Designing a binder for phosphoglycerate mutase, one round at a time

The target is phosphoglycerate mutase from Candidatus Falkowbacteria, possibly one domain of it.

Target sequence: MLNIYIVRHGQDEDNAKLILNGHRDKMLTALGRQQAKQLAQTLKKIKIDFAGFYVSPLKRAKETAAIIAQGLKLKPAKVLPNLIERDFGIMTGKPTSDIVILCAPRLIMTKEVNYFLNPYGAETFPQLLGRAKKVLAEIKRKHKSGNVLLVTHGDIGKMIFAAYYHLDWLPTIKMFYFKNSDALLLSSGLNPKQAYIAK

Starting binder sequence: SSKEKLNLEEAFEAMDAFAEAFEKKYGKEKGASKRFERALNNVYNYLEENAEAYGLSKEEVEKLKEKKEKLVKEFREKHKKND

This is the structural model for those sequences.
């Protein structure tokens, strides 16, 4: 049985300033590093042996993975380029408060976050779901069984979840909010609503 | 399966959110009401022009037009001292 653990990195400097990060490459905040340490302790308590450990190429994800590796005594995570966050295109670096003004009516509003759909240069969610399927295919090719840990981001992480459970992108972004340092377990023994790992 | 459809309630929410965000950012500026009307007209025109793709009926588009007119009127009354 192959089990896939997906974690979102700890808070970065852009998250703290409510700036749309996308492919921006800021460091974790002090809180972000604390979140990563807490996540390492949570994972340590469940006593999982990881057969694979992969990370996005962005600094915030790599820092989170390094803290997890130290806490769990794992070898350094291997970079998977396709774990990189959704490209935000022209929205990159803008305040989150600009989403409505710049993107209405082409957005999806939820209780936690507003999702812009297709501003110039941004990956669309269908495109992101396609990339998420490539991530899963690579993981399944490399690992026939065991536990795999992926350190990645909010939007790509939700699309990996959608790809695993064969869900459409739109219901998935409405279903739940994937917070900094949240963790999901994707397993054939769980339904989608059981994926969230309690801290 | 998901489609890129925007039902009437979601379109209303987008227009309401736009009005709130615009007011917060620009409401105290001189000429804000005319800028708001122009900007909200652009939001409405996009929805009207793409109504079939979004699955909005002609009746629903008319309701969006009424919503736009209501928001413009409310914004104008609230901010007329800045005109």
């Amino acid at each position: 049985m192959l089990n896939i653990y997906i974690v979102r990195h700890g808070q970065d400097e852009d998250n703290a300033k409510l700036i749309l990060n996308g492919h921006r490459d800021k460091m974790l905040t002090a809180l972000g590093r604390q979140q990563a340490k807490q996540l390492a302790q949570t994972l340590k308590k469940i006593k999982i042996d990881f057969a694979g450990f992969y990370v996005s190429p962005l600094k915030r994800a790599k820092e989170t993975a390094a803290i997890i590796a130290q806490g769990l005594k794992l070898k350094p995570a291997k970079v998977l380029p396709n774990l990189i966050e959704r490209d935000f295109g022209i929205m990159t670096g803008k305040p989150t408060s600009d989403i409505v003004i710049l993107c209405a009516p082409r957005l999806i509003m939820t209780k936690e976050v507003n999702y812009f759909l297709n501003p110039y240069g941004a990956e669309t969610f269908p495109q992101l779901l396609g990339r998420a399927k490539k991530v899963l295919a690579e993981i399944k090719r490399k690992h026939k069984s065991g536990n795999v840990l992926l350190v990645t981001h909010g939007d790509i992480g939700k699309m990996i979840f959608a790809a695993y459970y064969h869900l459409d992108w739109l219901p998935t972004i409405k279903m739940f909010y994937f917070k900094n340092s949240d963790a999901l377990l994707l397993s054939s023994g769980l339904n989608p609503k059981q994926a969230y790992i309690a801290k | 399966s998901s489609k890129e459809k925007l039902n009437l309630e979601e379109a209303f929410e987008a227009m309401d959110a736009f009005a709130e965000a615009f007011e917060k950012k620009y409401g105290k500026e001189k000429g804000a009401s005319k800028r708001f009307e122009r900007a909200l007209n652009n939001v409405y025109n996009y929805l009207e022009e793409n109504a079939e793709a979004y699955g909005l009926s002609k009746e629903e588009v008319e309701k969006l037009k009424e919503k736009k007119e209501k928001l413009v009127k409310e914004f104008r009354e609230k901010h007329k001292k800045n005109d």

All structures here are computed models, and every statement about better or worse binding is likewise a computed prediction, not a laboratory result.

The first round makes one replacement, Y46→D, on the binder's second helix. In the starting design, Y46 lies against the target's P105 and R106, two neighboring loop residues, and also hydrogen-bonds to R106.

The replacement brings a predicted gain, so D46 is carried forward into the parent. The new side chain still rests on P105 and now forms a salt bridge with R106. A likely reason is charge: an acid suits a positively charged arginine better than a neutral tyrosine does.

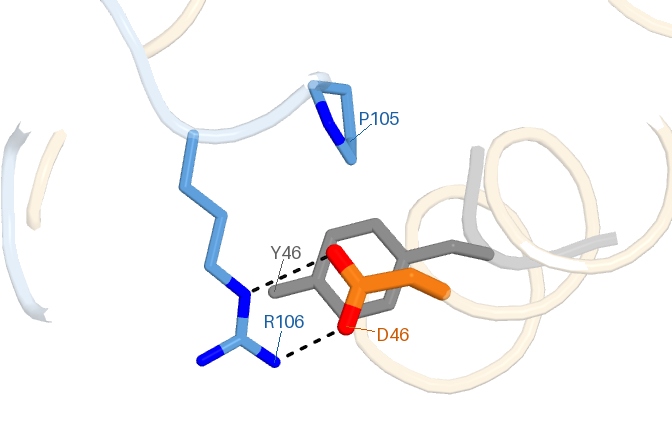
Close-up of Y46→D beside target residues P105 and R106, with the old side chain gray, the new one orange and the target's residues blue. Each close-up shows one of several predicted models, with close polar atoms joined by dashes; the text follows the consensus of the predictions, so the two can differ.

Next comes S2→G, in the loop that leads into the binder's first helix. In the parent, S2 has no lasting contact with the target.

Predicted affinity hardly moves, and the parent stays as it was. G2 only grazes the target's P126 and W169. Since serine was doing little here, removing its side chain probably costs little.

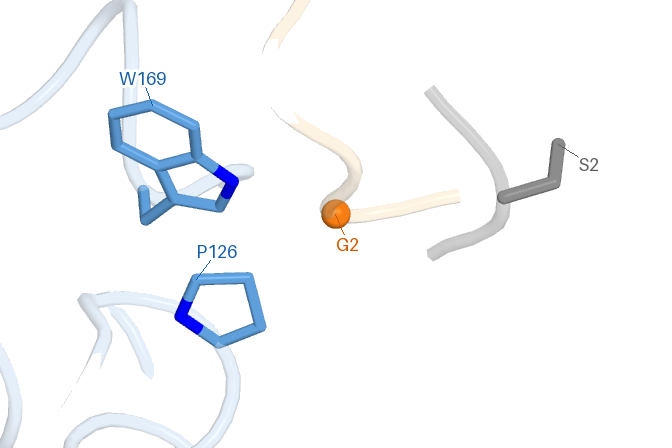
Close-up of S2→G near target residues P126 and W169, with the old binder laid onto the new pose.

The following round joins two replacements, E10→S/D46→L. E10, on the first helix, forms a salt bridge with the target's K174. D46 holds the contacts described above, with P105 and R106.

The pair comes out far behind in the prediction, and the parent is kept. The model no longer places this binder with any certainty, so there are no new contacts to interpret. Both replacements remove a negative charge that faced a positive one, which may be the trouble, but this round cannot divide the blame between them.

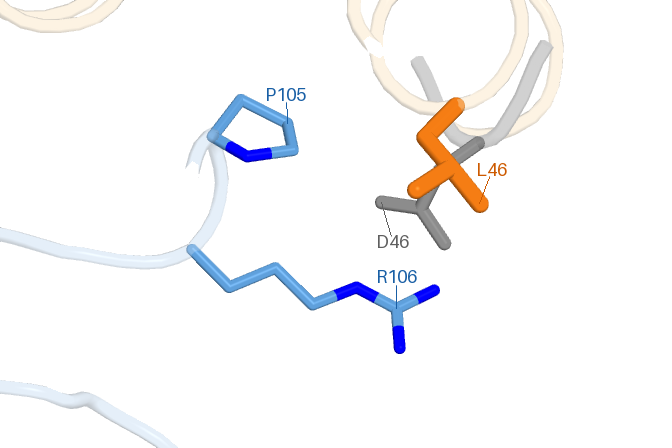
Close-up of D46→L, from the E10→S/D46→L pair, beside target residues P105 and R106.

Now consider K25→D, near the end of the first helix. K25 forms a salt bridge with the target's D98, and the rest of its side chain lies against I101.

This is a large predicted loss, and K25 stays. Again the model offers no trustworthy placement. The replacement puts one acid opposite another, so repulsion where there was attraction is the likely reason.

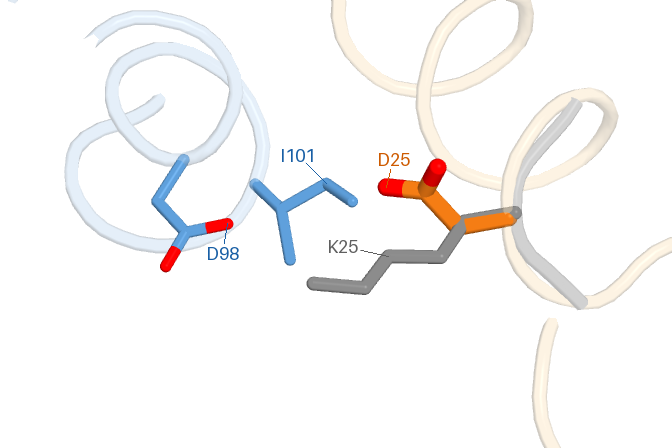
Close-up of K25→D near target residues D98 and I101, with the variant laid onto the earlier design's pose.

The next replacement, E10→K, returns to the first helix. The parent's E10 forms its salt bridge with the target's K174.

The variant is expected to be a much weaker binder, and E10 is retained. No reliable pose comes out of the model. The inference mirrors the previous round: lysine facing lysine sets two positive charges against each other.

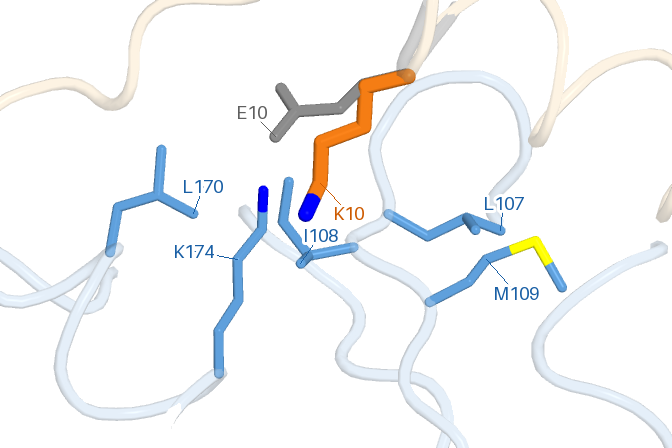
Close-up of E10→K near target residues L107, I108, M109, L170 and K174, with the variant laid onto the earlier design's pose.

A14→L comes next, one helical turn further along. In the parent, the small A14 touches only P105.

The replacement is predicted to boost binding greatly, and L14 joins D46 in the parent. L14 reaches P105 and also L107 and M109, on a target strand. Elsewhere, E4 gains contacts with I108 and L170, and F18 gains V100, while A21 loses V100. The likely reason is size: a larger nonpolar side chain covers more of a nonpolar surface.

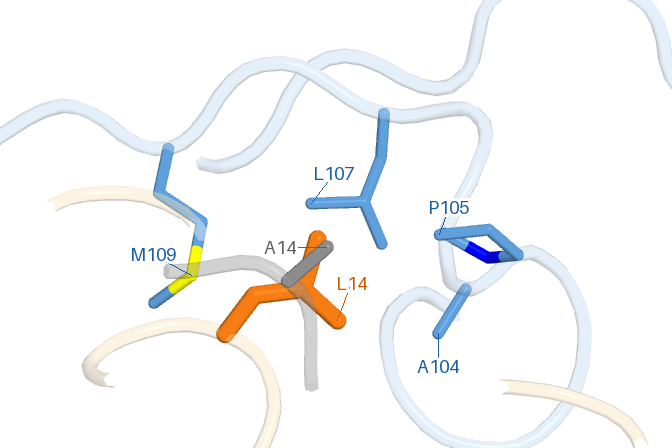
Close-up of A14→L among target residues A104, P105, L107 and M109.

The same position is tested again in L6→I/L14→H. L6, in the loop before the first helix, has no lasting contact with the target. L14 packs against P105, L107 and M109.

The pair comes out far behind, and the parent is unchanged. I6 still makes no lasting contact. H14 keeps L107 and M109 but loses P105, and F18 lets go of A104. Histidine is more polar than leucine and may suit this greasy patch less well, though L6→I cannot be cleared of a share.

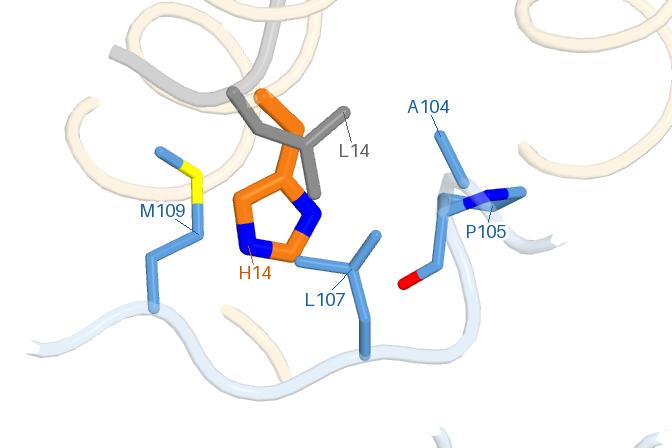
Close-up of L14→H, from the L6→I/L14→H pair, among target residues A104, P105, L107 and M109.

Next is Y26→H, toward the end of the first helix. The parent's Y26 rests against the target's I101.

The prediction is close to a tie, so Y26 remains. H26 has no lasting contact, but E4 now meets W169 and A21 meets V100. Those contacts may offset the lost one, which would fit the level result.

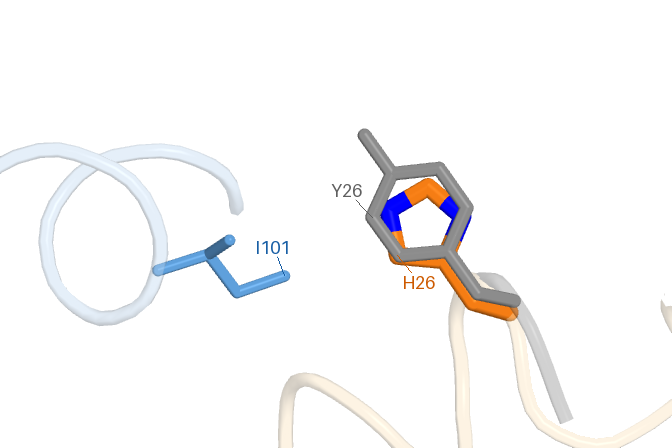
Close-up of Y26→H near target residue I101.

The next round pairs S1→H/K63→E. S1, the first residue of the binder, only brushes the target's P126 and W169. K63, on the third helix, does not touch the target in any lasting way.

There is little predicted change, and neither replacement is kept. H1 and E63 both lack lasting contacts, while A21 gains V100. Neither position was contributing much contact before, so a small effect is unsurprising.

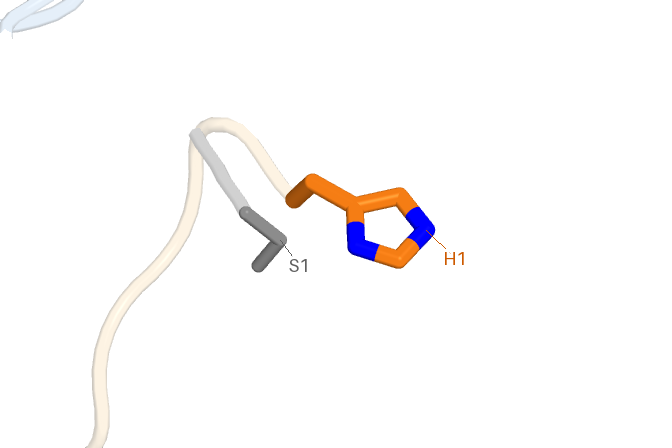
Close-up of S1→H, from the S1→H/K63→E pair, with no target residue close enough to be drawn.

Then comes K25→R/Y54→V. K25 forms its salt bridge with D98 and packs against I101. Y54, on the second helix, makes only slight contact with P105 and R106.

Predicted affinity decreases, and the parent stands. R25 preserves both of K25's contacts, as its matching charge would suggest. V54 has no lasting contact, E4 loses I108 and L170, and L14 loses M109, although A21 gains V100. The weaker packing may explain the loss, but which replacement causes it is unresolved.

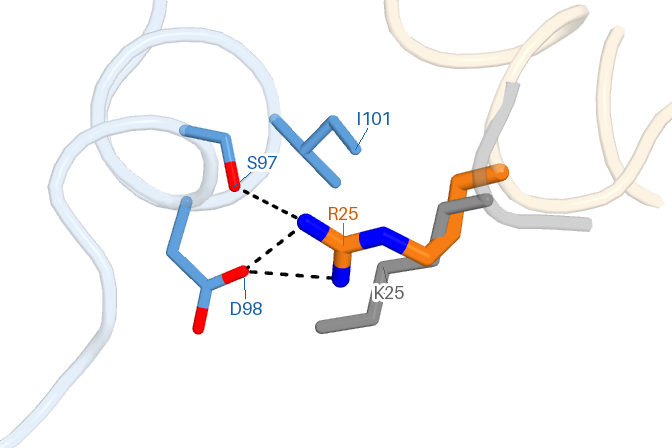
Close-up of K25→R, from the K25→R/Y54→V pair, near target residues S97, D98 and I101.

S1→H is now tried by itself. As before, the parent's S1 barely meets P126 and W169.

Binding is predicted to stay about level, and S1 is kept. H1 finds no lasting contact, and E4 loses I108. An aromatic ring does not help, it seems, when it does not settle on the target.

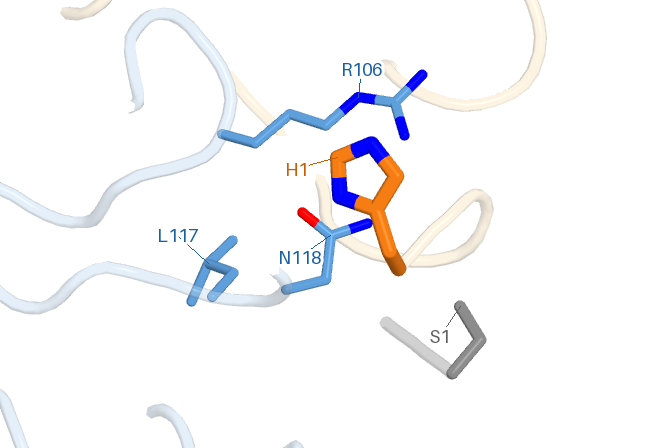
Close-up of S1→H near target residues R106, L117 and N118, with the old binder laid onto the new pose.

The next replacement is V43→S, on the second helix. V43 packs against A104 and P105, in the same target loop that D46 meets.

The variant is expected to be a far weaker binder, so V43 stays. The model yields no dependable pose. Serine is smaller and more polar than valine, probably a poor exchange beside alanine and proline.

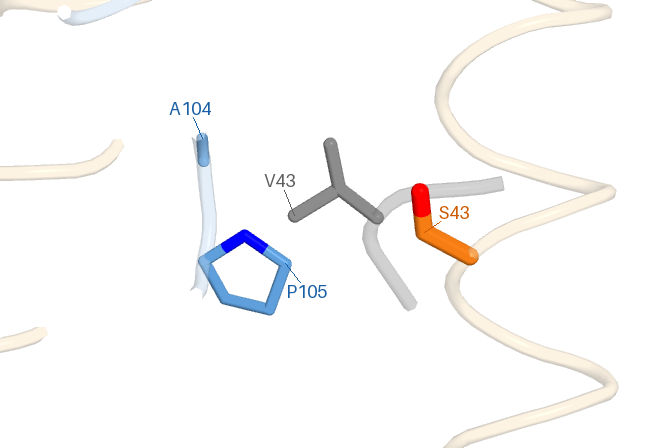
Close-up of V43→S near target residues A104 and P105, with the variant laid onto the earlier design's pose.

E10→N revisits the position facing K174, where the parent's glutamate forms a salt bridge.

The result is roughly even, and E10 is retained. N10 loses the salt bridge and just grazes M109. E4 loses I108 and L170, while A21 gains V100. Unlike lysine, asparagine brings no positive charge toward K174, which may be why it is tolerated.

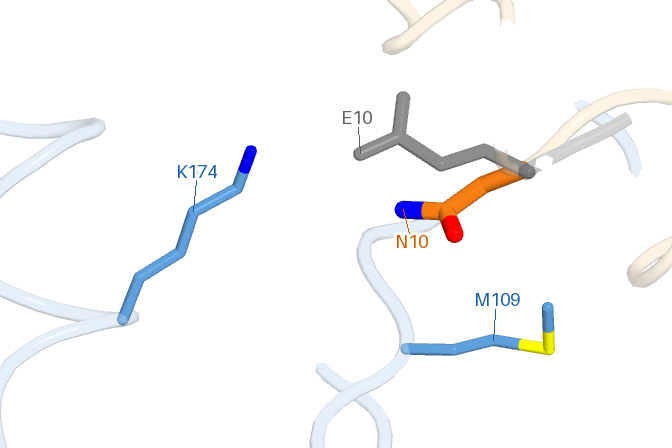
Close-up of E10→N near target residues M109 and K174.

S2→G is now repeated on the parent that carries L14 as well as D46. Here S2 makes only faint contact with the target's L117.

This time the replacement comes out ahead in the prediction, and G2 is carried forward. G2 lightly touches R106, L117 and N118. The backbone of S1 gains a hydrogen bond to N118, and E4 gains W169. Glycine's flexibility may let this loop settle better, but why the benefit appears only on this parent is not clear from the contacts.

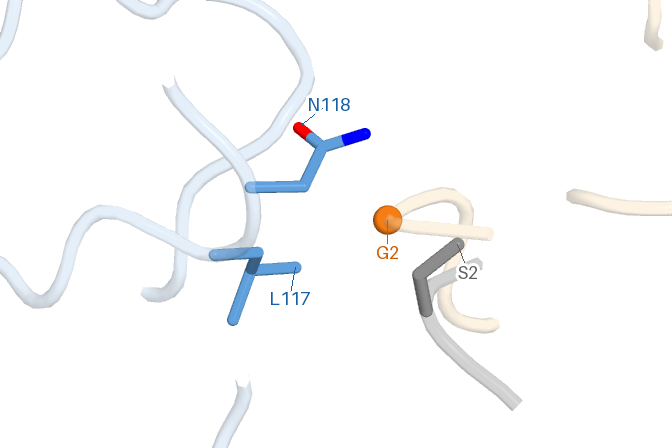
Close-up of S2→G near target residues L117 and N118.

D46→F comes next, on the second helix. The parent's D46 packs against P105 and forms a salt bridge with R106.

The replacement is predicted to diminish binding severely, and D46 remains. F46 packs on both P105 and R106, but the salt bridge is gone. The S1 backbone hydrogen bond to N118 and E4's contact with I108 also disappear, and K3 moves away from R106. Nonpolar contact alone apparently does not make up for the lost charge pairing.

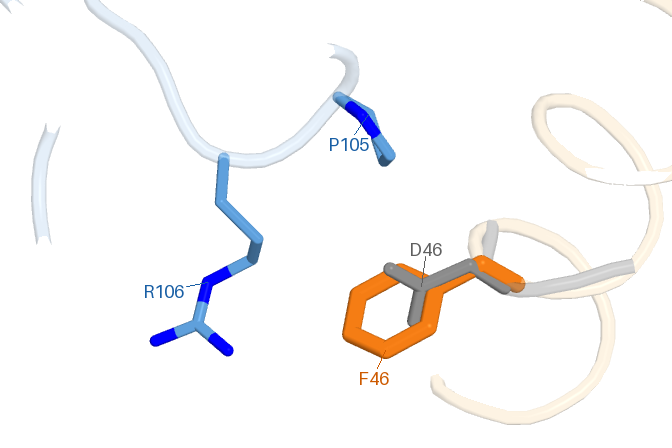
Close-up of D46→F beside target residues P105 and R106.

The next round combines S1→Y/E48→K. S1 contributes a backbone hydrogen bond to the target's N118. E48, on the second helix, has no lasting contact.

The pair brings a predicted gain, and both replacements enter the parent. Y1's side chain hydrogen-bonds to the backbone of L117 and F125 and packs against L117, N118, T124, P126 and W169. K3 now packs on R106, while L14 loses L107. K48 still touches nothing lastingly. Y1's broad aromatic contact is the likelier source of the gain, but the two were not tested separately.

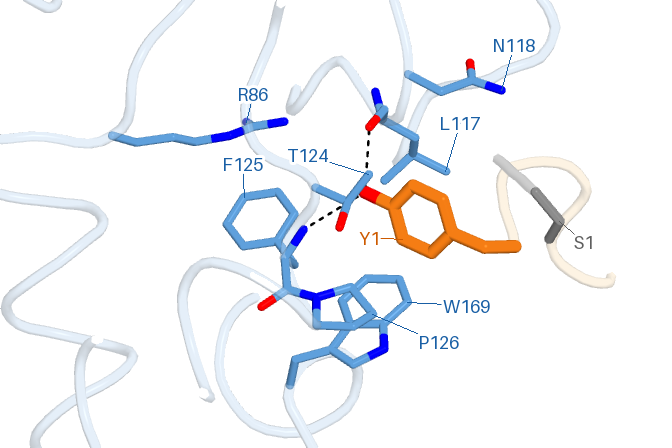
Close-up of S1→Y, from the S1→Y/E48→K pair, among target residues R86, L117, N118, T124, F125, P126 and W169.

Now G2→A adds a small side chain next to Y1. The parent's G2 has only light contact with R106, L117 and N118.

The variant comes out behind in the prediction, and G2 is kept. A2 packs on W169, and L14, F18 and A21 regain contacts with L107, A104 and V100 respectively. Y1, however, loses its hydrogen bond to the backbone of L117 and its packing on L117 and N118. The added bulk may disturb Y1's fit.

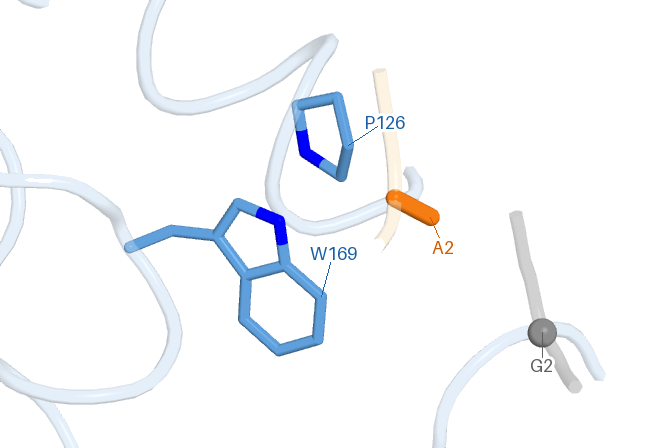
Close-up of G2→A near target residues P126 and W169, with the old binder laid onto the new pose.

The best design overall therefore carries Y46→D, A14→L, S2→G and S1→Y/E48→K, and it is predicted to bind far more strongly than the starting design.

Final binder sequence: YGKEKLNLEEAFELMDAFAEAFEKKYGKEKGASKRFERALNNVYNDLKENAEAYGLSKEEVEKLKEKKEKLVKEFREKHKKND

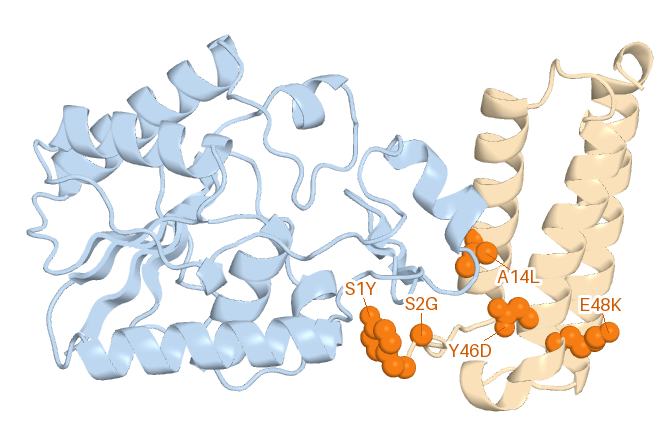
The whole final complex, with the target pale blue, the binder pale orange, and the side chains that differ from the start shown as orange spheres.

What does this target want from a binder? The predictions favor nonpolar side chains against the patch formed by A104, P105, L107 and M109. Position 14 wants leucine rather than alanine; histidine fell far behind, though alongside L6→I. Position 43 wants valine, not serine. A17, F18, A21 and L47 also pack on the target, but no round varied them.

Charge needs equal care. Position 46 favors an acid facing R106: tyrosine is workable but weaker, phenylalanine fares badly, and leucine failed in a pair. Position 25 needs a positive charge facing D98. Aspartate is to be avoided, and lysine is the safer choice, since arginine was tried only with Y54→V and fell behind. Position 10 accepts glutamate or asparagine, but not lysine facing K174.

At the front of the binder, the predictions favor tyrosine at position 1, where it can reach L117, F125 and W169, with the caution that it arrived with E48→K. Histidine there made little difference, on an earlier parent. Glycine suits position 2 better than alanine beside Y1, and its advantage over serine depended on the parent. That is a lesson in itself: a replacement that does nothing on one parent may be worth another try on the next.